# Designing a minibinder against a GNAT family acetyltransferase

The target was a GNAT family acetyltransferase from Pseudoalteromonas tunicata.

Target sequence: MITGLELQISQLEQLKYPLVNKFYDQFRVKGRAKGHDDVWVGYLGYQLIAACRIQHVAEHLFLSTLFVDPAYQGLGYGRRIIQAIQSSYQTNIYLFAHPDLSPFYASVGFAAVNTLPDELTKMLKIYQKHNLSLASFLSTYSH

Starting binder: DDDEEDVDFYMFSQPVLDQVRQVVREVRRGGNSAEVKAKVARLYRLLRRMLREMRESGDEGVSSALIESMQDGLDKLQALMNVSA

Folding the sequences together gives this model.
Amino acid sequence: MITGLELQISQLEQLKYPLVNKFYDQFRVKGRAKGHDDVWVGYLGYQLIAACRIQHVAEHLFLSTLFVDPAYQGLGYGRRIIQAIQSSYQTNIYLFAHPDLSPFYASVGFAAVNTLPDELTKMLKIYQKHNLSLASFLSTYSH
Amino acid sequence: DDDEEDVDFYMFSQPVLDQVRQVVREVRRGGNSAEVKAKVARLYRLLRRMLREMRESGDEGVSSALIESMQDGLDKLQALMNVSA
Repeated sequence: MITGLELQISQLEQLKYPLVNKFYDQFRVKGRAKGHDDVWVGYLGYQLIAACRIQHVAEHLFLSTLFVDPAYQGLGYGRRIIQAIQSSYQTNIYLFAHPDLSPFYASVGFAAVNTLPDELTKMLKIYQKHNLSLASFLSTYSH
Repeated sequence: DDDEEDVDFYMFSQPVLDQVRQVVREVRRGGNSAEVKAKVARLYRLLRRMLREMRESGDEGVSSALIESMQDGLDKLQALMNVSA
């Protein structure tokens, strides 16, 4: 089941976004691949086991809806997808997460930030309507 | 207009659940150092706090499946702490 196969990470073509939305539905993930998103997937053989979205928010990239099939969690696959995304873009990437996850996100090159572009500030307000501890993280492209 | 962006809690949960599975694997391979035990305890406190926040949020985007996954992770960590005591 989890032996010997190599994780294959790629950006999914838009015609195949329904495959990711079916994957999200299977696991009751509320996120959706939308036409303006870049969608990233991980396969083991022919089995889709991970997905995430890069949203384009003005000139900024926002990483969201990272989900790994529970049967395949704990193997570092989420980290590998984040790293593949960072290697593929020549610009900064933002994300929102719990502040106590700062060590994890630092380990993949995301540092906590207090200043956001206006468009991302609007998104942050949506998250902040909830009683949740929340921080913003930035991956600065570095060649 | 009904195209509001839902709150994305998966960026919160996936790193924690990945670390839980990783530390469970470490313990199953015989790891029981003070460092491993401290890692288990830190993850337990983090996951418990995140679960409390998510349950209290009242947000429709916090699915029962997400809550169940995080609760399962918490139960696994609790079991590791009980056995190693």

All structures and binding outcomes here were computed, not measured.

## The binder's N-terminal loop and first helix

Trial 1 changed D to S at position 8 and M to F at position 11. With both applied to the starting design, the first template, predicted binding fell sharply. Binder D8 had hydrogen-bonded to target T65, while M11 lay against target L63, S64, L66, L95 and Y105. Serine shortens the polar reach and phenylalanine is bulkier and stiffer than methionine, so either could have been responsible. The variant had no reliable pose.

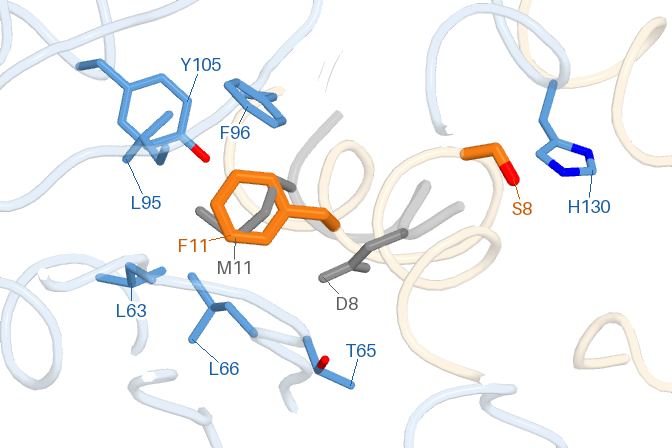
M to F at 11 and D to S at 8 near target L63, T65 and Y105, with old side chains gray, new ones orange and target residues blue. Throughout, dashed lines are the polar contacts of just the one model drawn; a bond that most other predictions lack is treated as absent in the text.

Trial 2 changed Y to F at position 10 and Q to V at position 14. Against the template, the pair likely lost on binding. Binder Y10 had rested on target V29 and F67, but F10 only grazed F67. V14 touched target L66, F67, V68 and Q73 without glutamine's hydrogen bonds to Q73 and the V68 backbone. The binder shifted, gaining contacts along its first helix while loosening D8's hold on target T65.

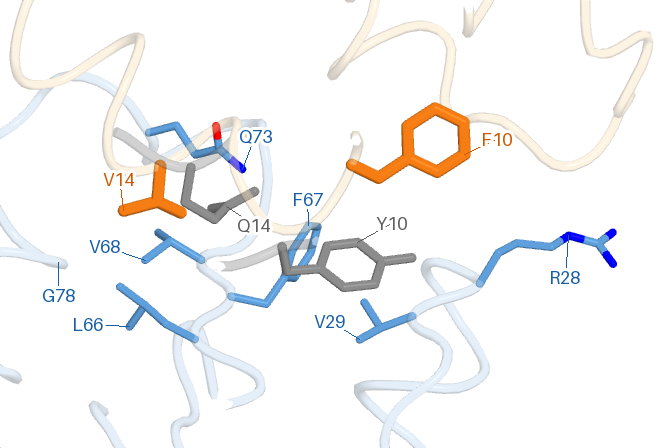
Q to V at 14 and Y to F at 10, with target V29, F67, V68 and Q73.

Trial 3 changed Q to L at position 14. Following this change, the binder was predicted to bind much less tightly. Leucine is about glutamine's size but has no amide, which suggests that polar contact mattered here, though no dependable pose confirmed it.

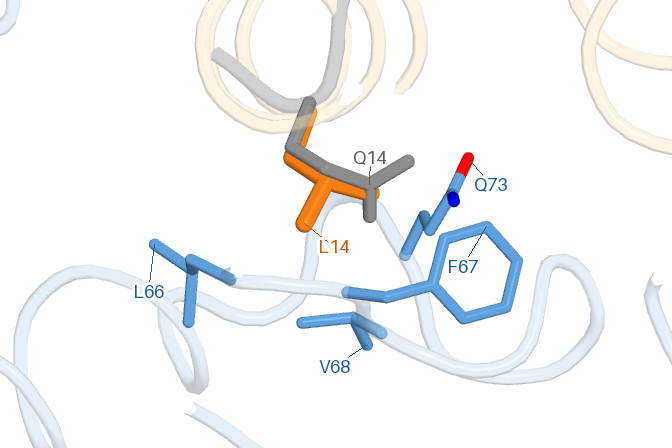
Q to L at 14 beside target L66, F67, V68 and Q73.

Trial 4 changed D to R at position 6. On this prediction, binding became weaker. Binder D6, in the loop, had only brushed target K30 and Y127. A positive charge near lysine may have been unwelcome, but the new placement was uncertain and such light contacts explain little.

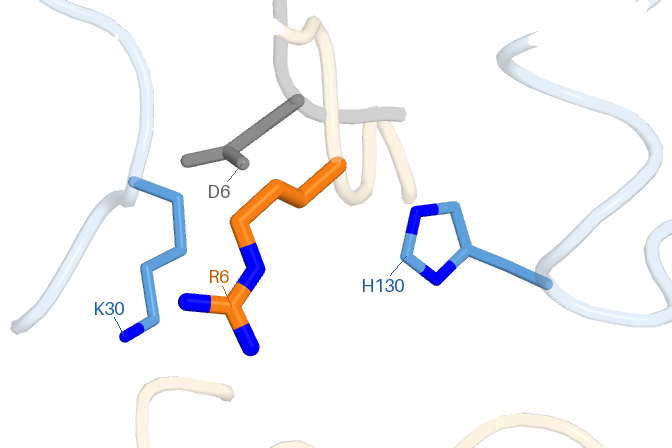
D to R at 6 near target K30 and H130.

Trial 5 changed L to K at position 17 and R to K at position 25. With these applied, computed binding dropped steeply. Binder L17 had skimmed target Q73, and R25 had hydrogen-bonded to the target's G74 backbone. The changes added a charge at 17 and removed arginine's broad donor group at 25. No trustworthy pose emerged to distinguish their effects.

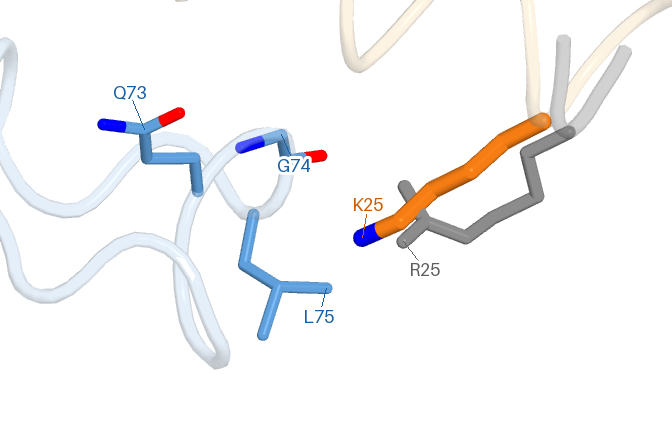
R to K at 25, laid onto the template's pose, with target Q73, G74 and L75.

Trial 6 changed F to Y at position 9 and D to E at position 18. The template likely beat this variant on binding. Binder F9 had leaned on target L132, and D18 had hydrogen-bonded to the target's G74 backbone. An added hydroxyl or a longer acid could each disturb a close fit, but the pose was too doubtful to tell.

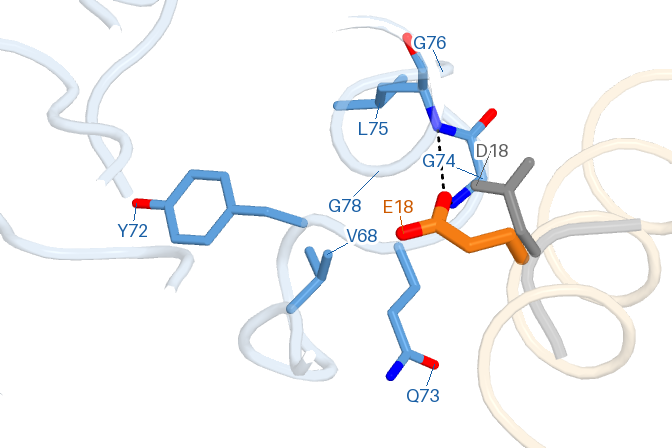
D to E at 18 beside target Q73, G74, L75 and G76.

## The second helix and other contact sites

Trial 7 changed D to L at position 6 and E to A at position 53. Afterwards, the binder was expected to hold the target far less tightly. Binder E53, on the second helix, had hydrogen-bonded to target H98 and S133, which alanine's side chain cannot do. The loop also lost an acid, so the cause remained ambiguous, as did the pose.

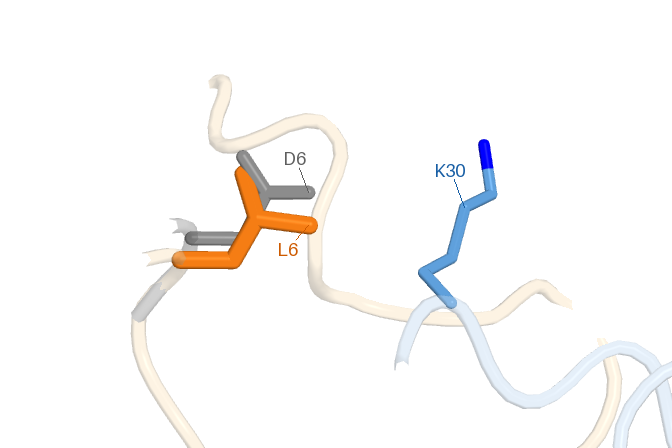
D to L at 6 near target K30.

Trial 8 changed P to E at position 15 and E to W at position 53. The prediction was for much weaker binding. Binder P15 had nestled against target L101, F104 and Y105, a hydrophobic patch ill suited to a charge. Tryptophan meanwhile replaced a hydrogen-bonding acid with a large ring. Either might explain the loss, and the binder could not be placed reliably.

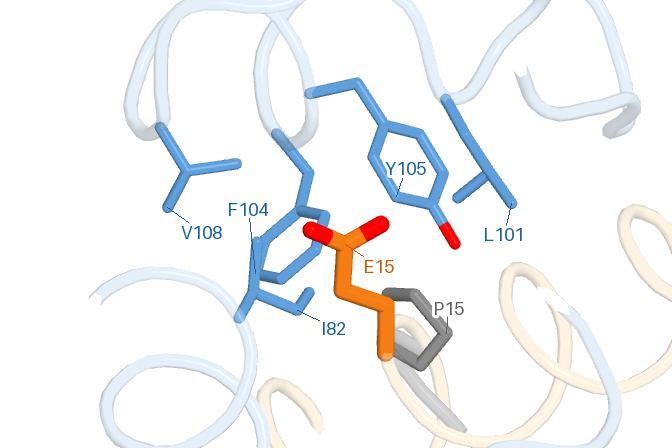
P to E at 15, laid onto the template's pose, with target L101, F104 and Y105.

Trial 9 changed F to Y at position 9 and L to Y at position 46. With both applied, predicted binding went far down. Binder L46 had lain against target D100, where a ring might be crowded, but no credible pose was found. Both variants carrying Y9 had lost ground, although neither isolated it.

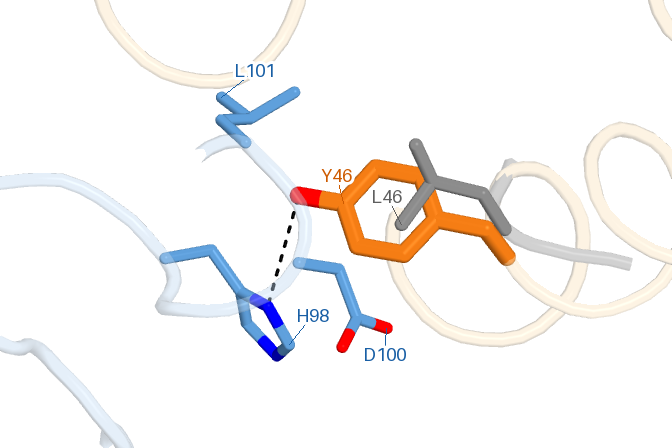
L to Y at 46 near target H98, D100 and L101.

Trial 10 changed E to Q at position 53. Against the template, it likely lost heavily on binding. Glutamine keeps glutamate's shape but is neutral and swaps an acceptor oxygen for a donor group. Target H98 and S133 therefore seemed to favor the carboxylate itself, an inference made without a settled pose.

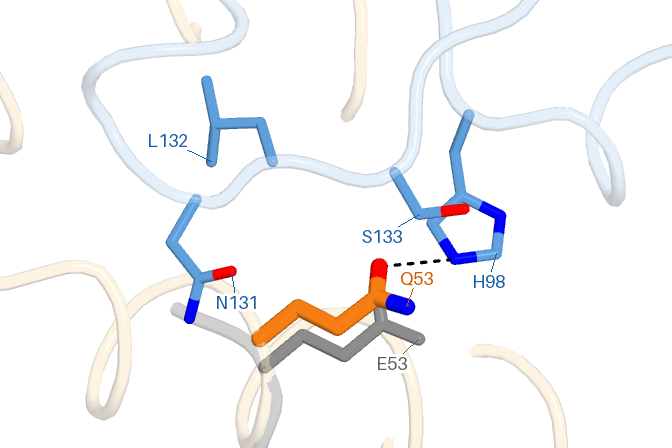
E to Q at 53 beside target H98 and S133.

Trial 11 changed Q to Y at position 14 and E to H at position 53. Following these changes, the modelled binder bound less tightly. Rings replaced the amide facing target V68 and the acid facing target S133, and the pose was unresolved. The contacts do not explain why this cost less than the single changes in trials 3 and 10.

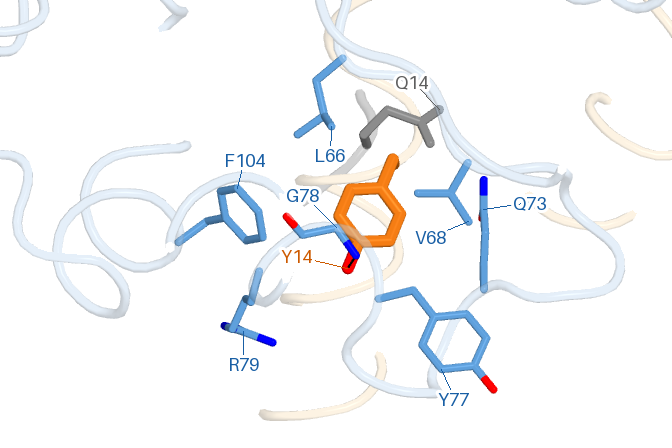
Q to Y at 14 near target L66, V68, Q73 and F104.

## Loop positions 6 to 8

Trial 12 changed D to I at position 6. On this prediction, binding weakened, and the binder's placement was again unclear. Basic and hydrophobic replacements had now both fared worse, suggesting that an acid suited the surroundings of target K30 despite little direct contact.

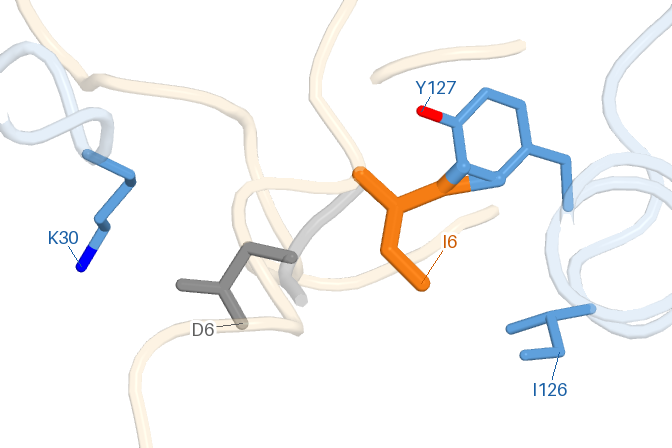
D to I at 6 with target K30, I126 and Y127.

Trial 13 changed V to A at position 7. With alanine applied, computed binding fell a long way. Binder V7 had sat against the rings of target Y127 and H130. Trimming it to a methyl group probably left that surface poorly covered, though no firm pose showed this.

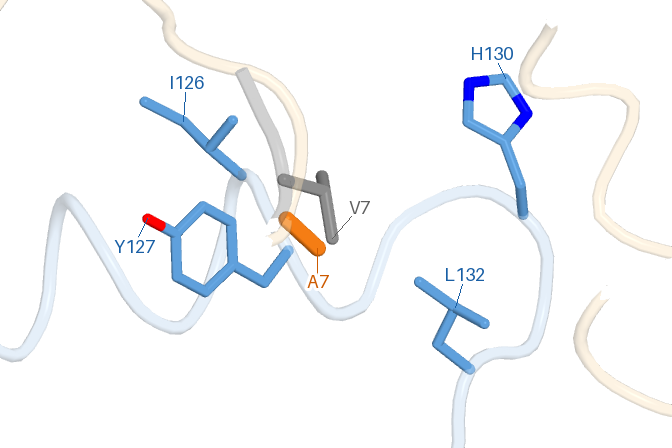
V to A at 7 near target I126, Y127, H130 and L132.

Trial 14 changed D to Q at position 8. It likely trailed the template on binding by a wide margin, and yielded no convincing pose. Binder D8 had hydrogen-bonded to both the side chain and backbone of target T65. Together with trial 1, this pointed to a need for a short acid.

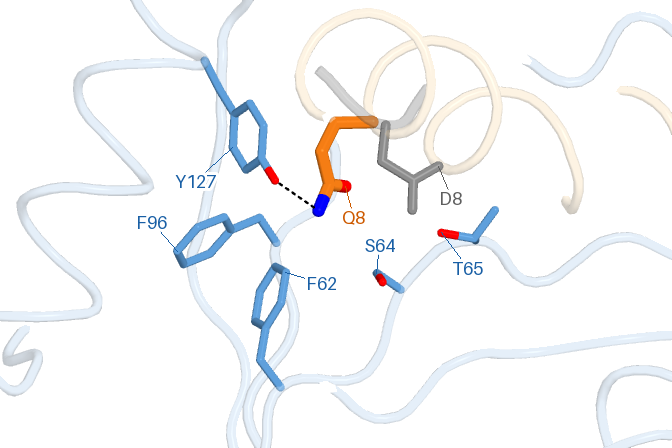
D to Q at 8 beside target S64, T65 and Y127.

Trial 15 changed V to I at position 7. Following this change, the binder was predicted to bind far more tightly, and it became the template. I7 kept valine's contacts with target Y127 and H130 and also reached I126. The extra carbon apparently filled space on this target helix, mirroring the alanine result. Binder F9 also gained contact with target Y127 and H130, and D6 with K34. Binder Q14 and R21 lost hydrogen bonds to target Q73 and P70, respectively, so those bonds seemed dispensable.

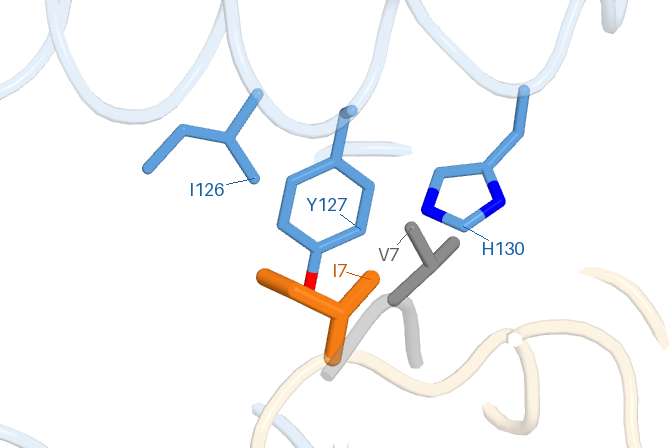
V to I at 7 against target I126, Y127 and H130.

## Along the binder's helices

Trial 16 changed M to L at position 11, keeping I7. On this prediction, binding became much weaker. Binder M11 had fitted among target L63, S64, L66 and Y105. Leucine is hydrophobic too, but branched. The pose was uncertain, yet this and the earlier phenylalanine variant suggested a pocket suited to a slender, flexible chain.

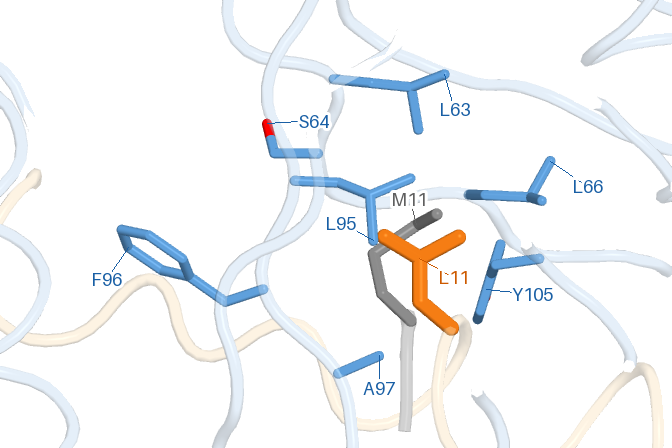
M to L at 11 among target L63, S64, L66 and Y105.

Trial 17 changed R to N at position 21 and L to M at position 46. With both applied, predicted binding rose, and both entered the template. Binder R21 had simply touched target Q73, whereas N21 added a hydrogen bond, as amides readily do with each other. M46 kept leucine's contact with target D100. Elsewhere, binder V16 met target L101, D18 bonded to the L75 backbone and E53 to H98, while R25 lost its bond to G74. Neither change could be credited alone.

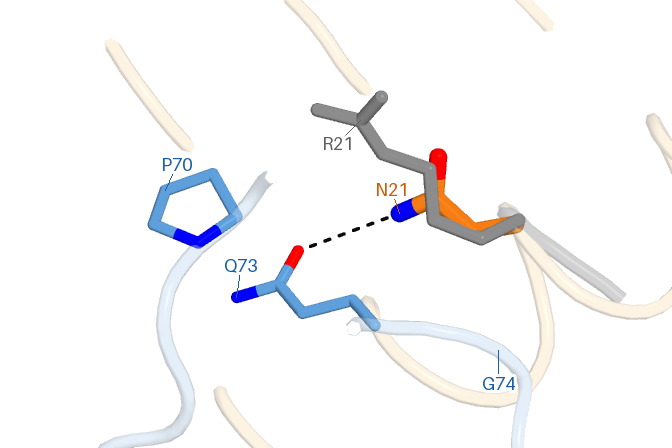
R to N at 21 beside target P70, Q73 and G74.

Trial 18 changed R to L at position 25. It likely tied with the template on binding and was not kept. Binder R25 had hydrogen-bonded to the target's Q73 backbone and rested on L75, while leucine only skimmed G74 and L75. Those arginine contacts apparently contributed little.

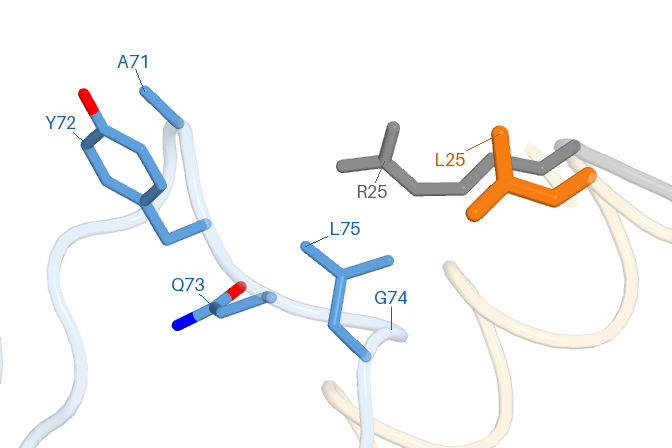
R to L at 25 near target Q73, G74 and L75.

## What the target wants from a binder

The best design came from trial 17. It carried I7, N21 and M46, had a confidently modelled interface, and was predicted to bind far better than the start.

Final binder: DDDEEDIDFYMFSQPVLDQVNQVVREVRRGGNSAEVKAKVARLYRMLRRMLREMRESGDEGVSSALIESMQDGLDKLQALMNVSA

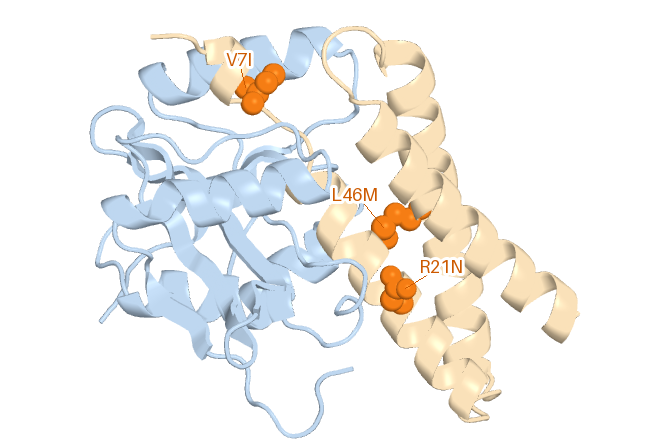
The final complex, with the target pale blue, the binder pale orange and side chains that differ from the start as orange spheres.

The predictions favored closely fitted hydrophobic side chains: isoleucine at binder position 7 against target I126 and Y127, and methionine at 11 among L63, L66 and Y105. Binder F9, Y10, F12 and P15 supplied surrounding packing, though none was tested alone.

They also favored specific polar groups on the binder: D8 for target T65, Q14 for the V68 backbone, and E53 for H98 and S133. Binder D6 ended up forming salt bridges with target K34 and R53, and D18 bonded to the backbone of G74 to G76. Binder N21 and M46 were supported only as a pair, while position 25 tolerated leucine.

The changes to avoid, on these predictions, were shrinking position 7, branching or enlarging 11, replacing the amide at 14, and removing the acids at 6, 8 or 53.